# Designing a minibinder against a WYL domain-containing protein

The target was a WYL domain-containing protein from Actinomycetes.

Target sequence: MTEVSARTWRFRRREAPDAAAHVQEGVASRVYPHQARFLVHAPAGTVRTQISGSAAVVRPRDDERCEVLSGAGNLDAVLMYVLLLGHDFEVLDPPELGRRCRALATRLRSAAARKH

Starting binder: HVIRVPRRRGTPLFRRFRAAVDRDAAEYEAAVRRGGAANPAEFFDRIFTPENRDLMAELLAEALS

The predicted pose of the binder on its target:
Amino acid sequence: MTEVSARTWRFRRREAPDAAAHVQEGVASRVYPHQARFLVHAPAGTVRTQISGSAAVVRPRDDERCEVLSGAGNLDAVLMYVLLLGHDFEVLDPPELGRRCRALATRLRSAAARKH
Amino acid sequence: HVIRVPRRRGTPLFRRFRAAVDRDAAEYEAAVRRGGAANPAEFFDRIFTPENRDLMAELLAEALS
């Protein structure tokens, strides 16, 4: 283990109180110019073990799915992070992010030096 | 519209994507240890590189096919 770091302090996960979750959700939604919501097809408890610190707010939707909210200066970066979670997902907001995902895939297929 | 992510750690493309993002995340964490301010929004912006964007697009194309 390297030197003590901020990530080391975040390794020990505490049970998040409901009040803390509300405050974090409000701050994340209002501070950043871009917000995204995803429906992730995995239980909230599972996803919470994968997300460090205050990178996103995780809210249960039902026993098998959760919503992940995050804001950033670049929504594509948030999309990359959600892809890293490794679960199937849907883009709930903004709808333009869903279209952007499809446009990025199409553009890469067209422009990349692929066999087609 | 459900985006199906390839099974984690089971495909070469996903492993390359994970490795590239982990590398850039480690560089951000190292910069924070050297005295940079911790900022979750900057973490996301830091990992968004042209290489990682291209890998993400390949994963999305695979998932949507």

None of these binders was made or tested, so all structures and binding effects are computed predictions.

## Helix 1 and the loop at position 48

The first step, Pro6Ser + Arg8Trp + Phe48Lys, changed a binder whose pose was too uncertain to assign contacts. The predicted effect was positive, and this became the working design. In helix 1, Ser6 hydrogen-bonded to the target's Asp88, including through the backbone, while Trp8 found no stable partner. Lys48, in a loop, grazed the target's Asn74, Ala77 and Met80. Serine offers hydrogen-bond donors that proline lacks, a plausible but unisolated contribution.

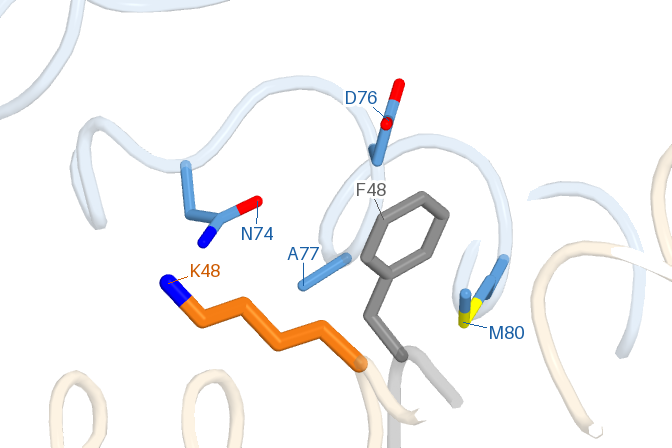
Phe48Lys near the target's Asn74, Asp76, Ala77 and Met80, with the old side chain gray, the new one orange and target residues blue. Only one of the repeated predictions is pictured each time, with dashes for its possible hydrogen bonds; some don't hold up in repeat predictions, and the text doesn't count them.

Arg9Ser + Pro40Thr replaced a helix 1 arginine that packed against the target's Gly86 and hydrogen-bonded to its backbone, and a helix 3 proline that brushed the target's Ser54. Predicted affinity decreased. Ser9 kept the packing but was probably too short for the bond, and Thr40 only skimmed the target's Arg12. The binder's helix 4 also lost contacts.

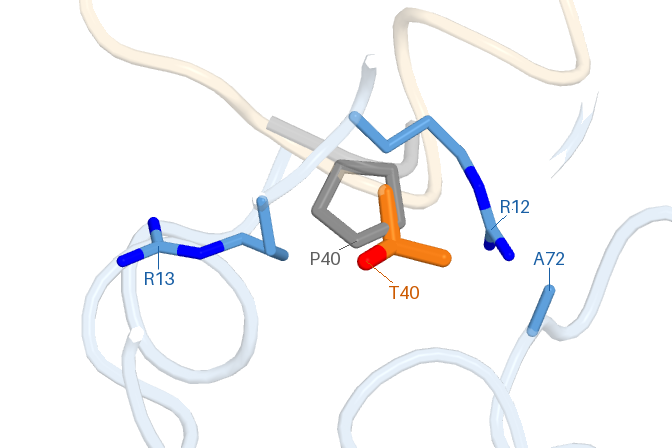
Pro40Thr with the target's Arg12, Arg13 and Ala72, the old binder overlaid on the new pose.

## The binder's contacts around target residues 84 to 108

Next came Phe14Ser + Leu64Phe. In helix 2, Phe14 had rested on the target's Leu84 and Gly86, and in helix 4, Leu64 on its Ala105. The calculation disfavored the pair. Ser14 made no lasting contact, Phe64 lay against the target's Cys101 and Arg102, and the binder's Ile3, Arg9 and Phe17 each lost packing. Removing a ring from a nonpolar patch may have been costly, as may the added bulk at 64.

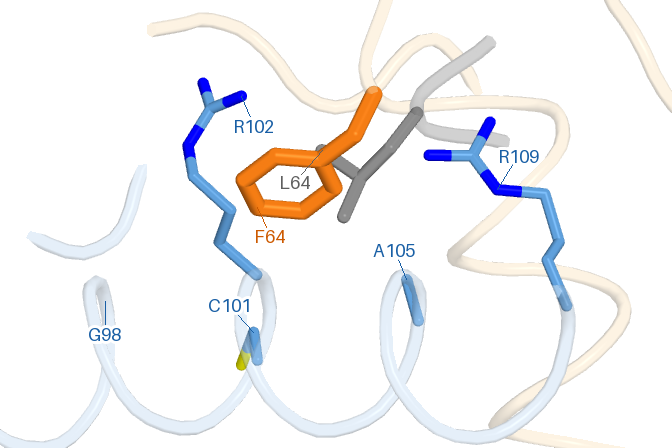
Leu64Phe beside the target's Gly98, Cys101, Arg102, Ala105 and Arg109.

Ile3Lys + Ala57Arg put positive charges at two nonpolar positions. Ile3, in the N-terminal loop, had paired backbone to backbone with the target's Phe89 and packed on Phe89 and Cys101; Ala57, in helix 4, had touched the target's Leu108. Predicted affinity fell sharply. No reliable pose remained, perhaps because long, charged side chains are hard to accommodate against hydrophobic surfaces.

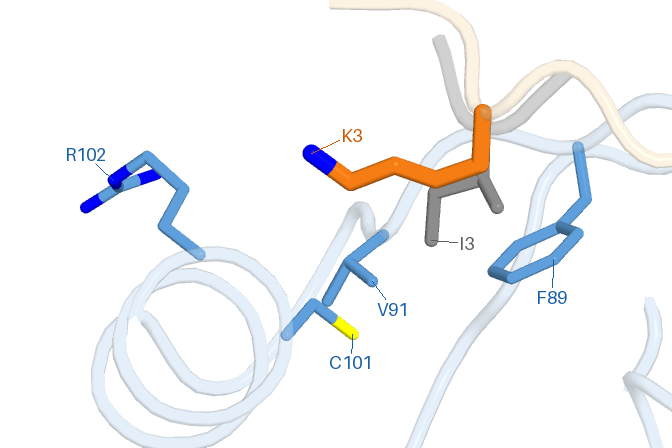
Ile3Lys with the target's Phe89, Val91, Cys101 and Arg102.

Pro40Asp + Ala57Ser revisited the proline near the target's Ser54 and the alanine on its Leu108. The predicted effect was neutral, and the working design stayed. Ser57 still packed on Leu108, suggesting that a small polar residue fitted. Asp40 grazed the target's Arg13 and Tyr32, while the binder's Glu29 gained a salt bridge to the target's Arg10. The binder's Phe44 traded several contacts for one with the target's Asn74, so gains and losses may have cancelled.

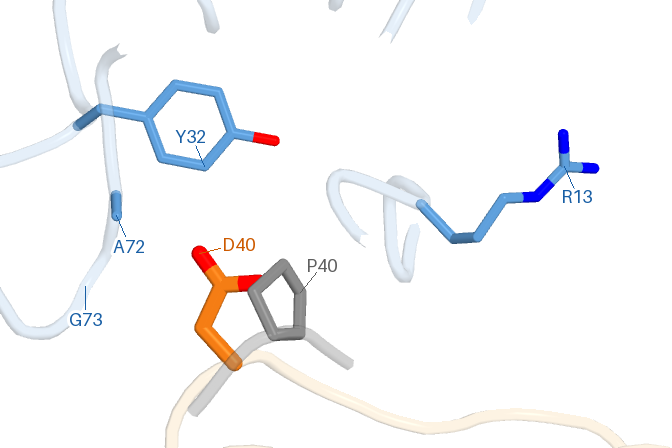
Pro40Asp near the target's Arg13, Tyr32, Ala72 and Gly73, the old binder overlaid on the new pose.

Arg18His + Ala57Pro + Leu59Met followed. Arg18, in helix 2, had packed on the target's Leu84 and hydrogen-bonded to its backbone, while Ala57 and Leu59, in helix 4, had met the target's Leu108 and Leu83, respectively. The combination was predicted to impair binding severely. The binder could no longer be placed with confidence. Proline may have disrupted helix 4, and histidine lacks arginine's reach, but the causes could not be separated.

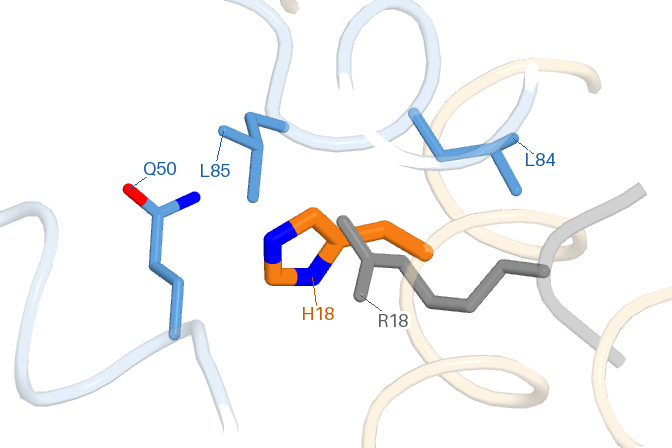
Arg18His beside the target's Gln50, Leu84 and Leu85.

## The surface around the target's Ala77 and Met80

Phe44Ile + Glu58Ser + Leu64Phe altered a helix 3 ring spanning the target's Ala72, Ala77, Val78 and Tyr81, plus helix 4 residues on the target's Leu108 and Ala105, respectively. The predicted effect was negative. Ile44 reached only Ala77, and Ser58 hardly met Leu108, so both shorter side chains probably left surface uncovered. Phe64 again sat on the target's Cys101 and Arg102, and again the binder's Ile3 lost Cys101, hinting at crowding.

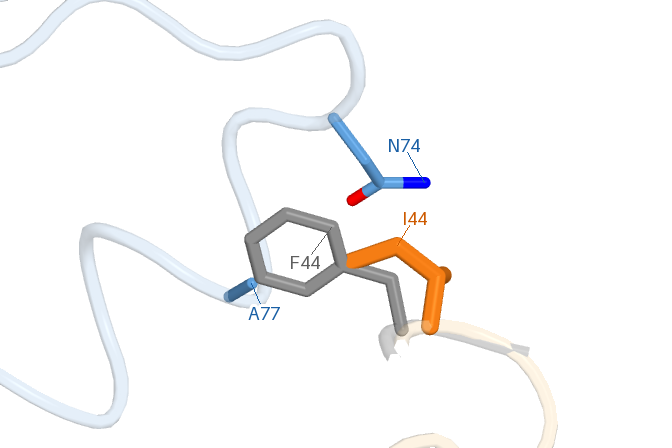
Phe44Ile with the target's Asn74 and Ala77, the old binder overlaid on the new pose.

In His1Gln + Phe17Leu + Lys48Phe, the terminal histidine had packed on the target's Arg102, and Phe17, in helix 2, on its Met80, Leu83 and Leu84. Lys48 had made only glancing contacts. Predicted affinity was essentially unchanged, and the substitutions were not kept. Gln1 brushed the target's Phe89, Glu90 and Gly98, and Leu17 lost Leu83. Phe48 packed on the target's Asn74, Asp76, Ala77 and Met80, possibly offsetting that loss and others along helix 4.

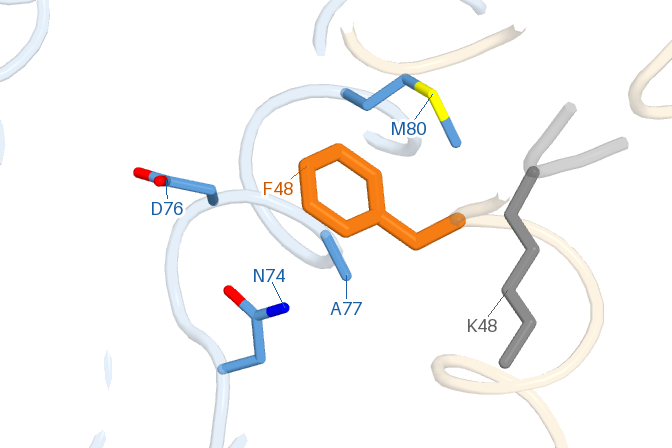
Lys48Phe with the target's Asn74, Asp76, Ala77 and Met80.

His1Gln + Lys48Gln again replaced the histidine on the target's Arg102 and the lysine near its Asn74, Ala77 and Met80. This pair was predicted to improve binding and entered the working design. Gln1 made only faint contacts, but Gln48 hydrogen-bonded to Asn74 and packed on Asn74 and Ala77. The binder's Arg53 also gained packing on Met80. Pairing two amides is a likely explanation, although Gln48 was never tried alone.

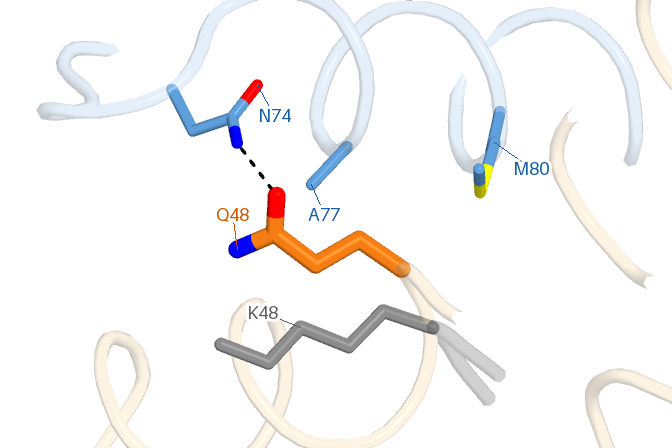
Lys48Gln beside the target's Asn74, Ala77 and Met80.

## The target's Gly86 to Phe89 stretch

Val5Leu + Ala57Lys enlarged the alanine on the target's Leu108 and a helix 1 valine that packed on its Gly86 and Phe89, with a backbone hydrogen bond to Asp88. Predicted affinity went down. Leu5 kept that bond but exchanged Phe89 for the target's Leu83, and Lys57 had no steady partner. A new salt bridge from the binder's Arg4 to Asp88 apparently did not make up for packing lost here and at binder positions 14, 40 and 48.

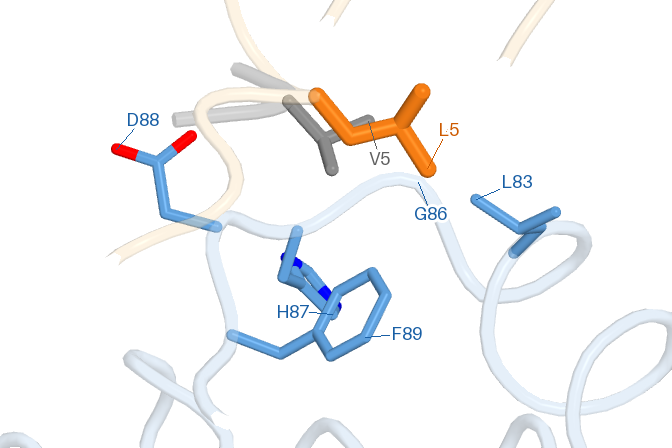
Val5Leu with the target's Leu83, Gly86, His87, Asp88 and Phe89.

Arg4Phe + Arg9Glu + Phe14Trp changed a loop arginine lying on the target's Asp88, the arginine bonded to its Gly86, and the ring on its Leu84 and Gly86. The set was disfavored by the calculation. Phe4 still packed on Asp88, but Glu9 disengaged and Trp14 touched only lightly. The binder's Arg18 lost its hydrogen bond, and its Arg53 lost a salt bridge to the target's Asp76. Glutamate cannot donate to a backbone carbonyl, which probably contributed.

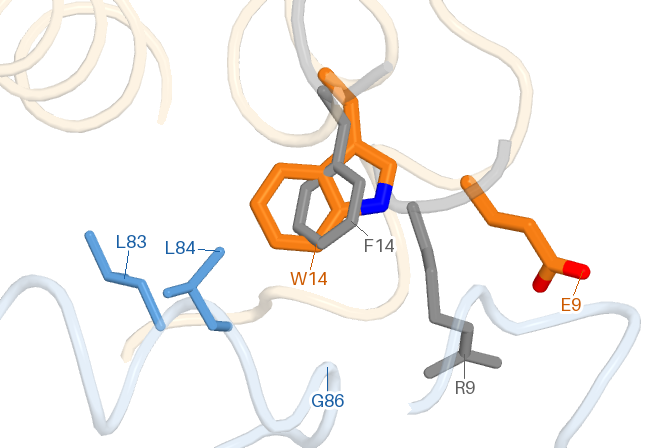
Phe14Trp and Arg9Glu near the target's Leu83, Leu84 and Gly86, the old binder overlaid on the new pose.

Ser6Glu + Ile47Tyr replaced the serine bonded to the target's Asp88 and a helix 3 isoleucine on its Met80. Binding was predicted to suffer. Tyr47 retained Met80, and Glu6 retained the backbone bond. However, the other hydrogen bond gave way to a negative charge close to Asp88, a likely source of repulsion, and the binder's Arg9 lost its bond to the target's Gly86.

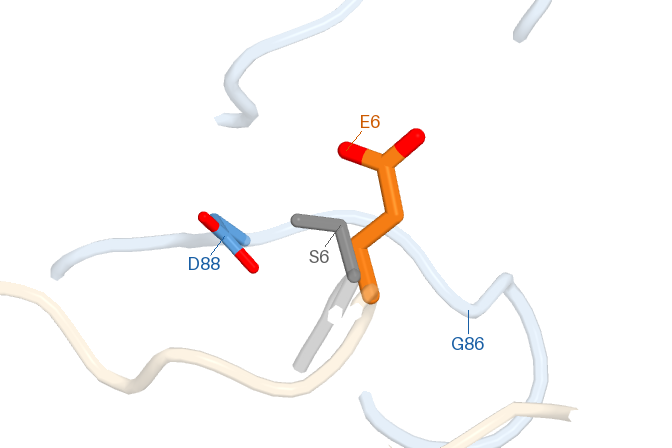
Ser6Glu beside the target's Gly86 and Asp88.

## Helix 4 and its surroundings

Asn52Asp + Ala61Leu fell within helix 4. Asn52 had packed on the target's Met80; Ala61 had packed on its Ala105 and made a backbone hydrogen bond to its Arg109. The predicted effect was negative. The pose shifted, Asp52 left Met80, and Leu61 kept Ala105 without the bond. Either a charge beside methionine or extra bulk between helices could have displaced the binder.

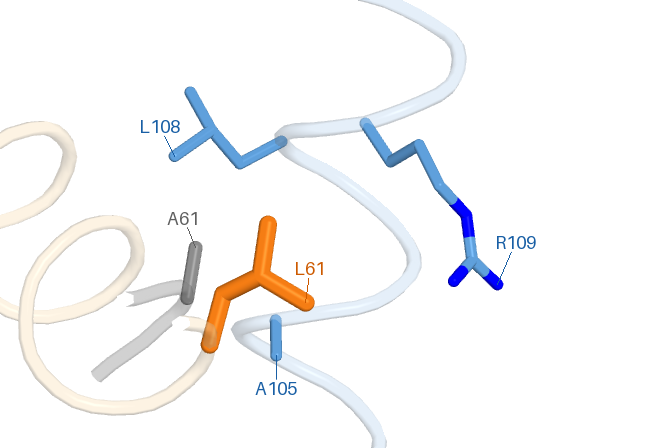
Ala61Leu with the target's Ala105, Leu108 and Arg109.

With Asn52Tyr + Ala57Leu, the residues on the target's Met80 and Leu108 both grew. The calculation strongly disfavored the result. Leu57 still reached Leu108, but the pose moved, Tyr52 found no stable contact, and the binder's Arg53 lost the target's Asp76 and Met80. Helix 4 probably lay too close to the target to accept the added volume.

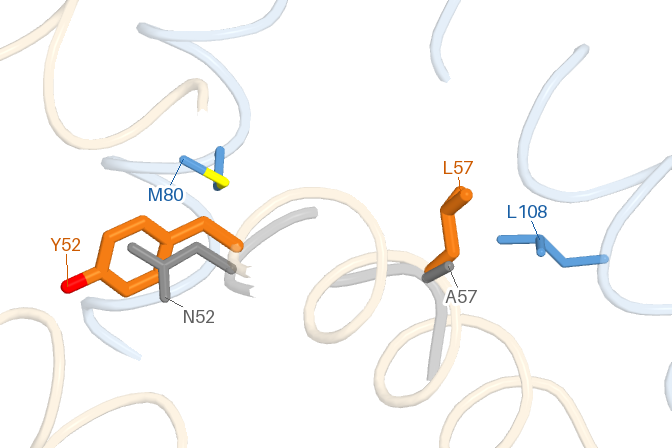
Ala57Leu and Asn52Tyr with the target's Met80 and Leu108, the old binder overlaid on the new pose.

Pro40Ser + Ala57Leu changed the proline, by then packed on the target's Ser54, and the alanine on its Leu108. Predicted affinity decreased steeply. Ser40 barely reached Ser54, Leu57 lay on the target's Leu104, and the binder's Arg53, Leu59 and Leu64 lost packing. Every step that put something larger than serine at 57 had been disfavored, suggesting a size limit, though each included other substitutions.

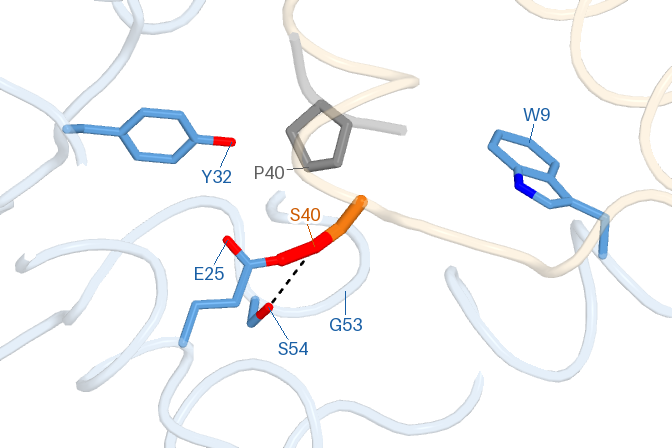
Pro40Ser near the target's Trp9, Glu25, Tyr32, Gly53 and Ser54.

Glu29Tyr + Glu62Arg replaced glutamates in helices 2 and 4, neither in steady contact with the target. Predicted affinity increased, and both substitutions joined the working design. Neither new residue made a steady contact either. Elsewhere, the binder's Ala61 gained the target's Leu108, Gln48 and Leu64 each lost some packing, and Arg53 approached the like-charged target Arg100. These contacts did not explain the gain.

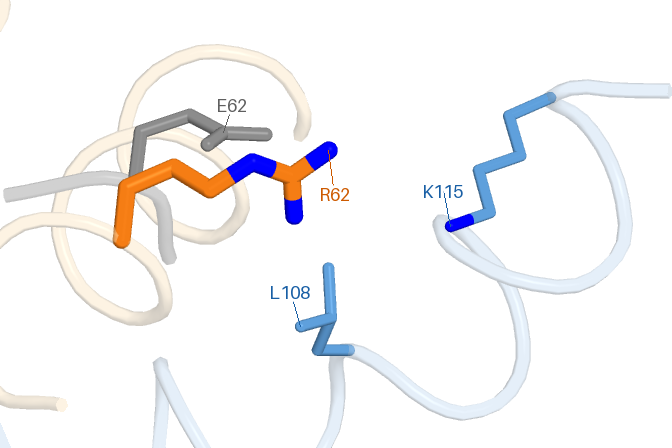
Glu62Arg with the target's Leu108 and Lys115.

## What this target wants from a binder

The best design carried His1Gln + Pro6Ser + Arg8Trp + Glu29Tyr + Phe48Gln + Glu62Arg. Its predicted binding was far better than that of the starting binder, and its interface was modelled with confidence.

Final binder: QVIRVSRWRGTPLFRRFRAAVDRDAAEYYAAVRRGGAANPAEFFDRIQTPENRDLMAELLARALS

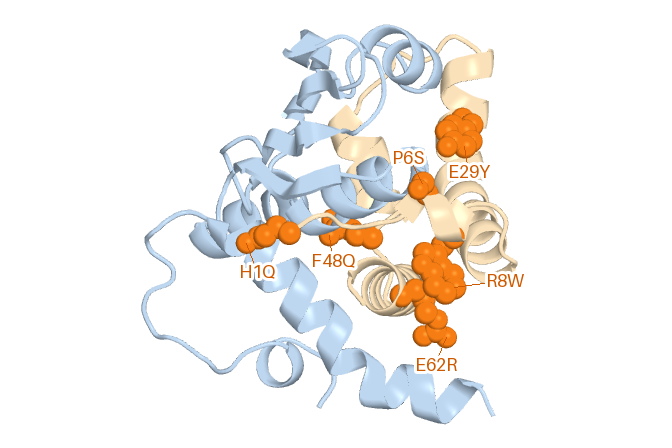
The final complex, with the target pale blue, the binder pale orange and side chains that differ from the start as orange spheres.

The predictions favored a hydrophobic center on the target's Met80, Leu83 and Leu84, covered by the binder's Phe14, Phe17, Val21, Ile47, Met56, Leu59 and Leu60. Beside it, the binder's Phe44 supplied a broad ring against the target's Ala72, Ala77, Val78 and Tyr81, and its Ile3 and Val5 offered branched nonpolar side chains to the target's Phe89.

Around this center, they favored hydrogen-bond donors: a small hydroxyl at binder position 6 for the target's Asp88, long arginines at 9 and 18 for the backbone of its Gly86 and Leu84, and an amide at 48 for its Asn74. The binder's Arg53 added a salt bridge to the target's Asp76. Along helix 4, small residues at 57 and 61 and leucine at 64 suited the target's helix from Cys101 to Leu108.

The calculations argued against bulk at binder positions 57, 61 and 64, proline at 57, lysine at 3, acids at 6 and 9, aspartate or tyrosine at 52, and giving up phenylalanine at 14 or 44. Because substitutions always came in groups, each of these preferences remains an inference.